The starting design was a 70-residue, largely helical minibinder directed at a tyrosine-specific protein phosphatase domain from Deinococcus. All structures and outcomes described here were predicted computationally, and none was tested in the laboratory.

Target sequence: MPSDNPILAPHVPDTRIHMTFAPGKKGKGTWSGTVHNRDLQTDLMRLRDTYGTTHLITLVEDFELADLQIPHLRKETLSLGMEHLHFPITDLSVPDDLDAFEGFVEELKTTYQSGATFTIHCVGGLGRTGLLAAILLQELHGYSPEDSVVAVRAARNGTIQTKEQEQFVLGWRK

Starting design: DEVERKLRELNEIAIRFREPSPLQFFYKLAVQEDSDRVELPPDPDDPAAVRAFLRRNYGDNPLLQAILAQ

Computed backbone of the complex, before any changes:
């Protein structure tokens, strides 16, 4: 059965940067015990058609995609006419390889400036998702580090989950 | 024993992150799994608000019960 709730991908006002949870996630939550049964195609079509997503940005690791029963996320995203970008970040944490992450951010800046609309997700669309969204606000929309944290949290309650994530965002390129 | 294993894992995570409570990590992990379903409390740093939220939304969860029994 598809999920009862349509996927929601709030954006930071006046930007093309959206944040959401893992589209199509299924299975019993490891910690919550909640059984999820979302439909991947339905979720992705809503991101494309309602939120205008051109590029889906996935921040979960491959084992997390398997656990959520969406290992085919990239294939389905591409088949629906969206681009797919994947940069795994450890849950509750920050990027391990700063040079690789900086390169990814530069790729995202070029892509965004070409007219892309981003939807960023991890498992819950909170910690890792908020981290990247806040950094893109600083890089693309001139936000101060402090204002970027406030903005992502106003757009999606609970974003940036750990102190480590918050400090990474606050310390990004002063 | 799955509960015991998960409880050990939460305790190890709490030590690794120098966090005062495995309850806080249960909160963060469970909430991100259920972010499509639950309204988050406005202050995740208020232990009383977090505890009340968890009892209300996860009161029958065996792992939460084990955490609270510690």
């Amino acid at each position: 059965m598809p999920s009862d709730n349509p996927i929601l991908a709030p954006h930071v006002p006046d930007t093309r940067i959206h944040m959401t949870f893992a589209p199509g996630k299924k299975g019993k939550g490891t910690w919550s015990g909640t059984v999820h049964n979302r439909d991947l195609q339905t979720d992705l079509m809503r991101l494309r058609d309602t939120y205008g997503t051109t590029h889906l940005i996935t921040l979960v690791e491959d084992f997390e995609l398997a656990d959520l029963q969406i290992p085919h996320l990239r294939k389905e995203t591409l088949s629906l006419g969206m681009e797919h970008l994947h940069f795994p970040i450890t849950d509750l944490s920050v990027p391990d390889d700063l040079d690789a992450f900086e390169g990814f951010v530069e790729e995202l800046k070029t892509t965004y400036q070409s007219g892309a609309t981003f939807t960023i997700h991890c498992v819950g669309g909170l910690g890792r998702t908020g981290l990247l969204a806040a950094i893109l606000l600083q890089e693309l929309h001139g936000y101060s580090p402090e204002d970027s944290v406030v903005a992502v949290r106003a757009a999606r309650n609970g974003t940036i989950q750990t102190k480590e994530q918050e400090q990474f965002v606050l310390g990004w390129r002063k | 024993d799955e509960v015991e294993r998960k409880l050990r894992e939460l305790n190890e995570i709490a030590i690794r992150f120098r966090e005062p409570s495995p309850l806080q990590f249960f909160y963060k992990l469970a909430v991100q799994e259920d972010s499509d379903r639950v309204e988050l409390p406005p202050d995740p740093d208020d232990p009383a608000a977090v505890r009340a939220f968890l009892r209300r939304n996860y009161g029958d969860n065996p792992l939460l019960q084990a955490i609270l029994a510690q």

The binder's second helix and the following loop lay across several target loops. Binder Lys6, Glu9, Leu10, Leu29 and Leu63 surrounded target Trp31, while binder Glu33 and Asp34 hydrogen-bonded along the target's Thr30 to His36 stretch.

The first candidate had leucine in place of Ala30 and glutamine in place of Asp34, both in the second helix, and underperformed the start by a wide margin in silico. Leucine added contact with target Trp31, but glutamine kept a hydrogen bond only to target Thr34, losing those to Ser32 and His36. The longer, neutral side chain may have fitted this polar site poorly, although the two effects were not separated.

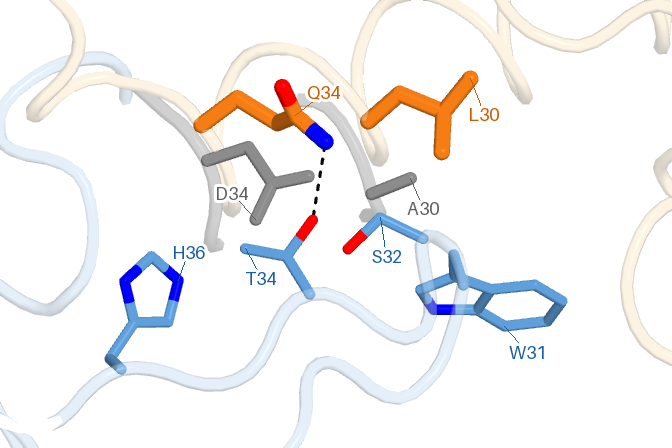
Leucine in place of Ala30 and glutamine in place of Asp34 near target Trp31, Ser32, Thr34 and His36, with old side chains gray, new ones orange and target residues blue. Here and below, any dashes link polar atoms that lie close in one sampled model; some don't hold up in repeat predictions, and the text doesn't count them.

Tyrosine in place of Gln32, on the same helix, produced a large predicted loss. The ring lay against target Cys122, Val123 and Gly124 and hydrogen-bonded to Arg128, but the bond to target Asp91 disappeared, as did binder Phe25's contact with target Leu92. Its bulk probably disturbed the seating of the helix.

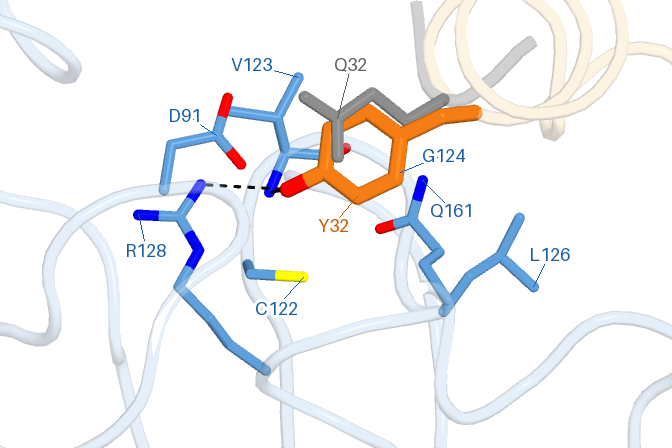
Tyrosine in place of Gln32, with target Asp91, Cys122, Val123, Gly124 and Arg128.

With arginine in place of Glu33 and aspartate in place of loop residue Pro41, the design ranked far lower. Glutamate had hydrogen-bonded to the backbone of target Thr30, Trp31 and Ser32. In a shifted pose, arginine instead paired with target Asp91, close to the like-charged Arg128, while the new aspartate's backbone bonded to target Asn157. Losing the glutamate's network was a likely, though not isolated, cause.

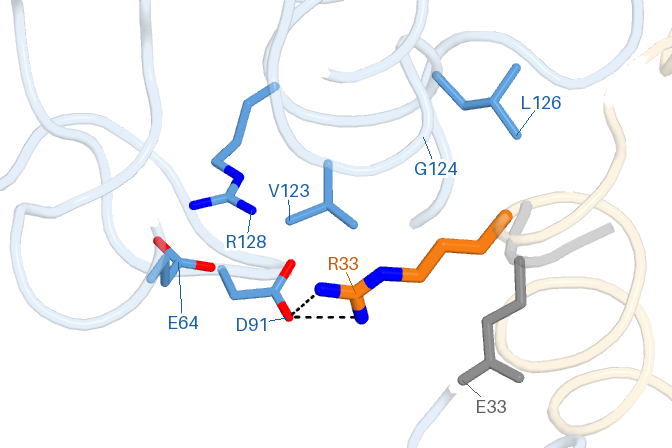
Arginine in place of Glu33, with the old binder overlaid on the new pose near target Asp91, Val123 and Arg128.

Lysine in place of Val31 and aspartate in place of Ser35 came out far behind in the prediction. Lysine made fuller contact with target Leu126. Aspartate, in the loop, formed a salt bridge with target Arg156 but gave up serine's hydrogen bond to the Gly124 backbone. An added charge pair was evidently not enough to carry this combination.

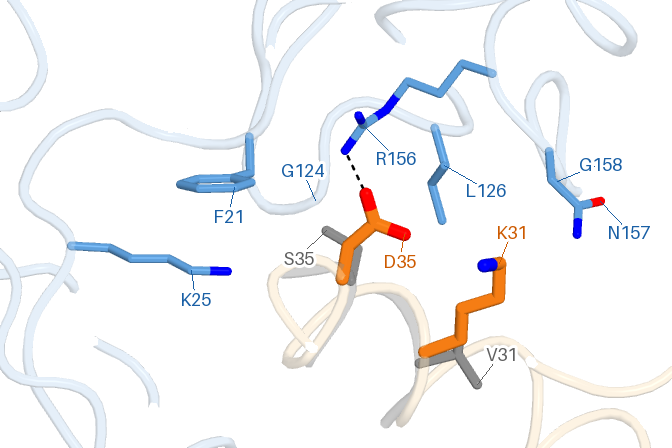
Lysine in place of Val31 and aspartate in place of Ser35, with target Gly124, Leu126 and Arg156.

Leucine in place of Lys28 and glycine in place of Arg37 left the ranking essentially unchanged. Leucine retained the main-chain hydrogen bond to target Gln161, while glycine abandoned arginine's contacts with target Thr34, Val35 and His36. Neither positive charge appeared essential.

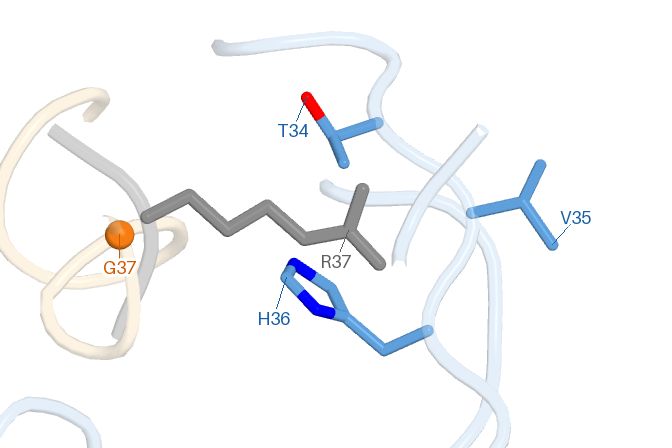
Glycine in place of Arg37, beside target Thr34, Val35 and His36.

A candidate with tyrosine in place of Phe17 and alanine in place of Asp36 ranked much lower. Tyrosine, on the first helix, settled against target Leu92 and Thr162. Alanine still touched target Phe21 but could not form aspartate's salt bridges with Lys25 and Arg38, which may have outweighed the added packing.

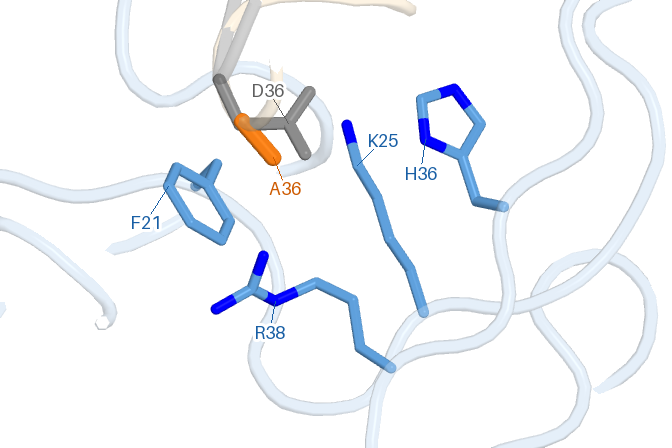
Alanine in place of Asp36, with target Phe21, Lys25 and Arg38.

Asparagine in place of Gln32 came out level with the start in the prediction. The shorter amide traded the hydrogen bond with target Asp91 for one with the Gly124 backbone. The Asp91 bond therefore seemed replaceable, pointing to size as tyrosine's earlier problem.

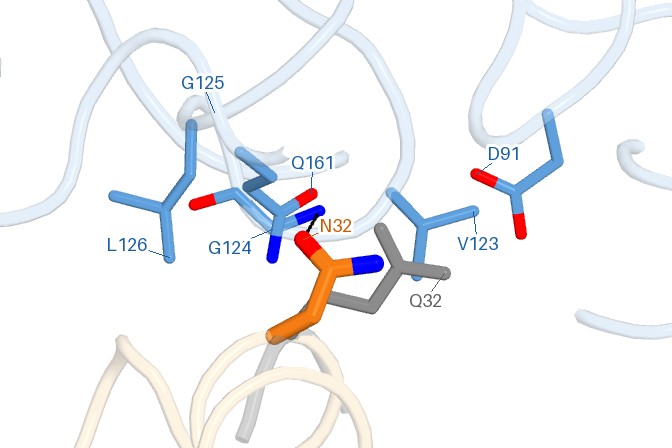
Asparagine in place of Gln32, with target Asp91, Gly124 and Gln161.

Tryptophan in place of Leu29, combined with tyrosine in place of Gln32, underperformed heavily in silico. Tryptophan touched target Trp31 and Leu92, as leucine had. Tyrosine now bonded to target Asp91 as well as Arg128, yet binder Phe25 again lost target Leu92. Because tyrosine alone had already fared badly, the tryptophan could not be judged.

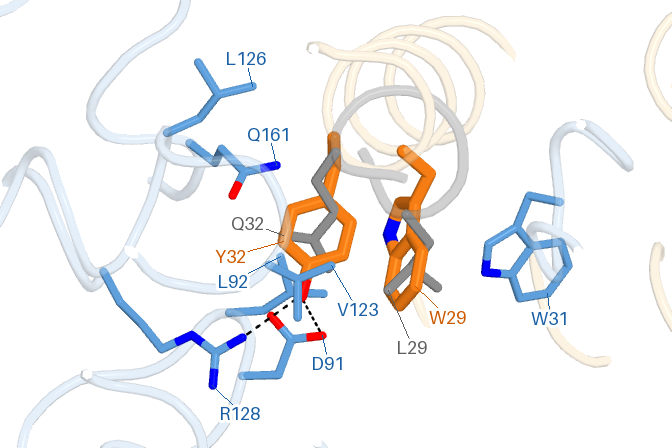
Tryptophan in place of Leu29 and tyrosine in place of Gln32, with target Trp31, Asp91, Leu92 and Arg128.

Asparagine in place of Leu10 and tyrosine in place of Asp34 gave a large predicted loss. The complex could not be modelled reliably, so no new contacts could be read. One substitution removed a hydrophobic partner of target Trp31 and the other put a bulky ring at a hydrogen-bonding site; either might have been responsible.

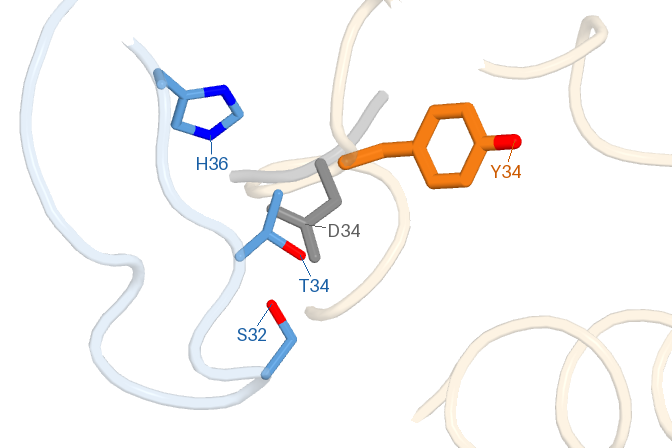
Tyrosine in place of Asp34, with target Ser32, Thr34 and His36.

The design with valine in place of Leu29 and asparagine in place of Ala30 fell well behind in the prediction. Valine kept contact with target Trp31 but no longer reached Leu92. Asparagine touched target Trp31 and bonded to the Ser32 backbone. Both residues favor helices less than those they replaced, which may have compounded the lost packing.

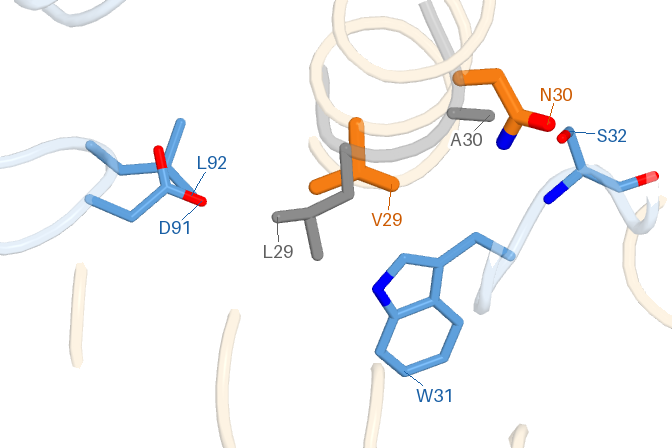
Valine in place of Leu29 and asparagine in place of Ala30, with target Trp31, Ser32 and Leu92.

Glutamine in place of Asp45 and serine in place of Leu63 also ranked far lower. In the loop, a salt bridge with target Lys163 gave way to a hydrogen bond with the Gln161 backbone. On the fourth helix, serine only grazed target Trp31, plausibly leaving that ring less well covered.

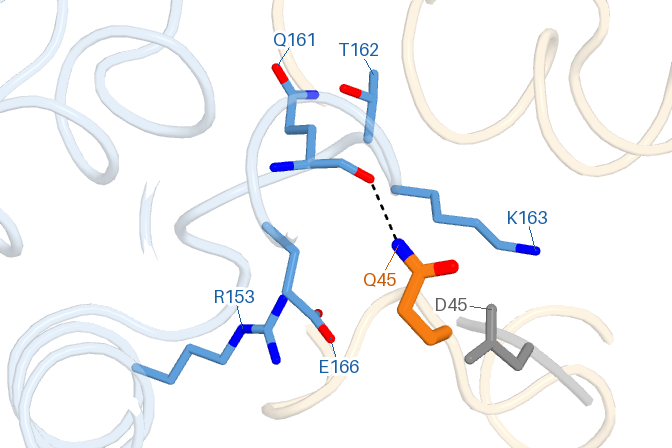
Glutamine in place of Asp45, with target Gln161 and Lys163.

Valine in place of Ala30, with threonine in place of Glu39, outperformed the start in silico. Valine kept alanine's contact with target Ser32 and also reached Trp31, whereas neither residue at loop position 39 engaged the target steadily. Compact hydrophobic packing may have helped, but leucine and asparagine had reached the same ring in lower-ranked pairs, and valine was not tested alone. Both substitutions were carried forward in the best design so far.

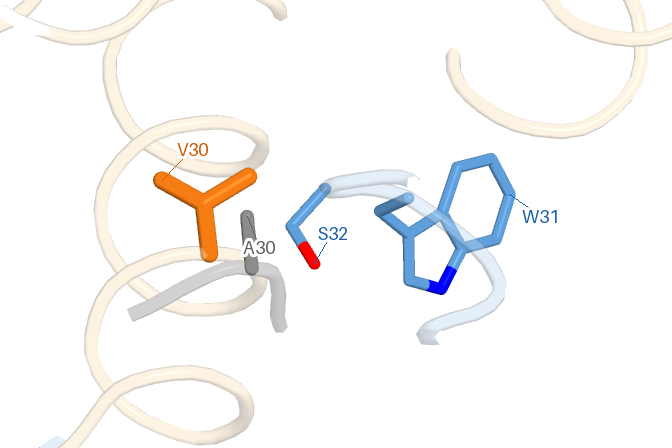
Valine in place of Ala30, with target Trp31 and Ser32.

On that background, asparagine in place of Asp34 and glutamine in place of Asp45 brought a predicted loss. Asparagine kept the hydrogen bonds to target Ser32 and Thr34 but lost the one to His36. Binder Asp45 had by then only brushed target Lys163, and glutamine made no lasting contact. This suggested that the charge at position 34 mattered, without proving it.

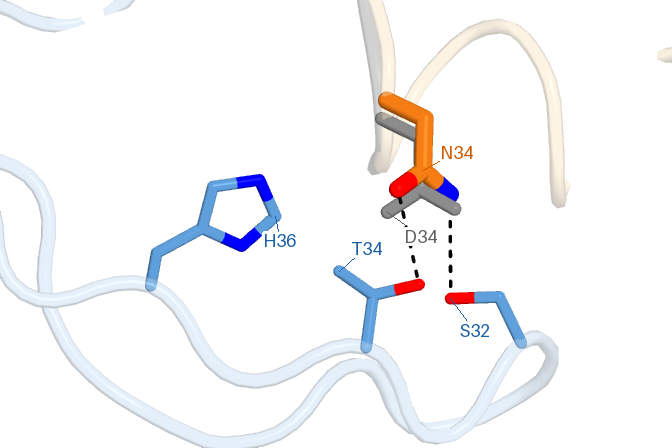
Asparagine in place of Asp34, with target Ser32, Thr34 and His36.

Alanine in place of Tyr27, in the second helix, ranked higher than the best design so far and was kept. Neither side chain contacted the target consistently. Binder Leu40 gained a main-chain hydrogen bond to target Asn157 while some other loop contacts lapsed, so the contacts offered no clear explanation. Alanine's preference for helices may have contributed.

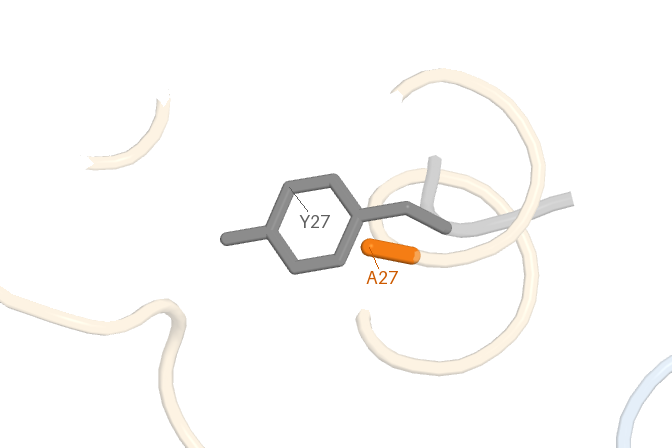
Alanine in place of Tyr27, with no target residue close enough to be drawn.

Leucine in place of Lys6 and methionine in place of Ile13, both in the first helix, came out ahead of the best design so far in the prediction and were retained. Leucine exchanged lysine's hydrogen bond to the target Thr30 backbone for packing against Trp31, and methionine maintained isoleucine's contact with that ring. Together they probably gave it a better hydrophobic enclosure.

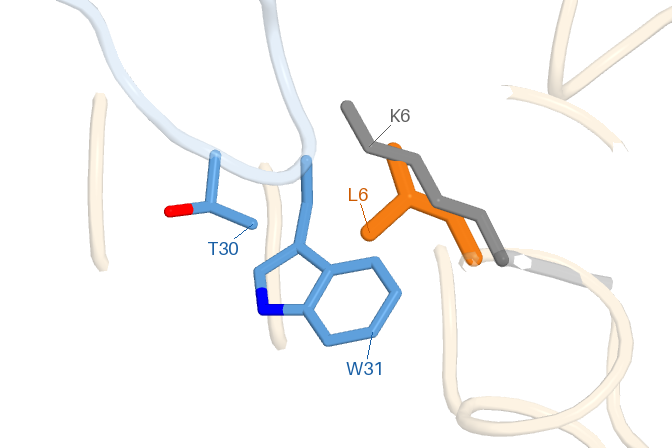
Leucine in place of Lys6, with target Thr30 and Trp31.

This last candidate was the best overall, carrying Leu6, Met13, Ala27, Val30 and Thr39. It ranked far higher than the start, and its interface was predicted with confidence.

Final design: DEVERLLRELNEMAIRFREPSPLQFFAKLVVQEDSDRVTLPPDPDDPAAVRAFLRRNYGDNPLLQAILAQ

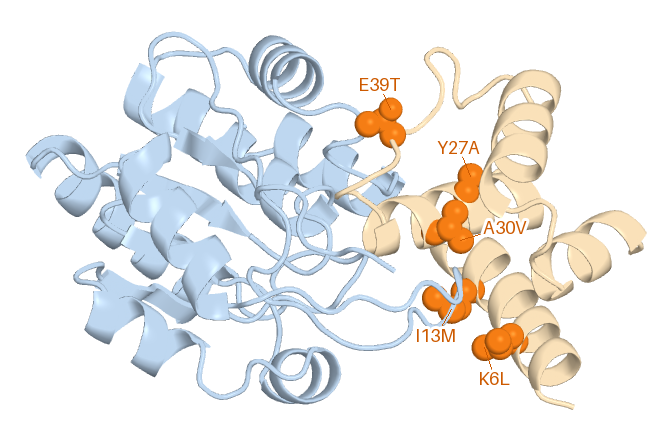
The final complex, with the target pale blue, the binder pale orange and side chains that differ from the start shown as orange spheres.

Overall, the predictions favored a hydrophobic cradle for target Trp31, built from binder Leu6, Leu10, Met13, Phe26, Leu29, Val30 and Leu63, with binder Phe17, Phe25 and Leu29 covering target Leu92. Beside it they favored a closely fitted polar run on the binder: glutamate at 33 for the target's Thr30 to Ser32 backbone, aspartate at 34 for target Ser32, Thr34 and His36, serine at 35 for target Gly124 and Arg156, and aspartate at 36 for target Arg38. Binder position 32 accepted either glutamine or asparagine, and positions 28 and 37 tolerated losing their charge. The clearest thing to avoid was tyrosine at 32. On the evidence of paired substitutions, the predictions also disfavored reversing or removing the negative charges at 33, 34 and 36, and placing small polar residues at 10 or 63 around the target's tryptophan.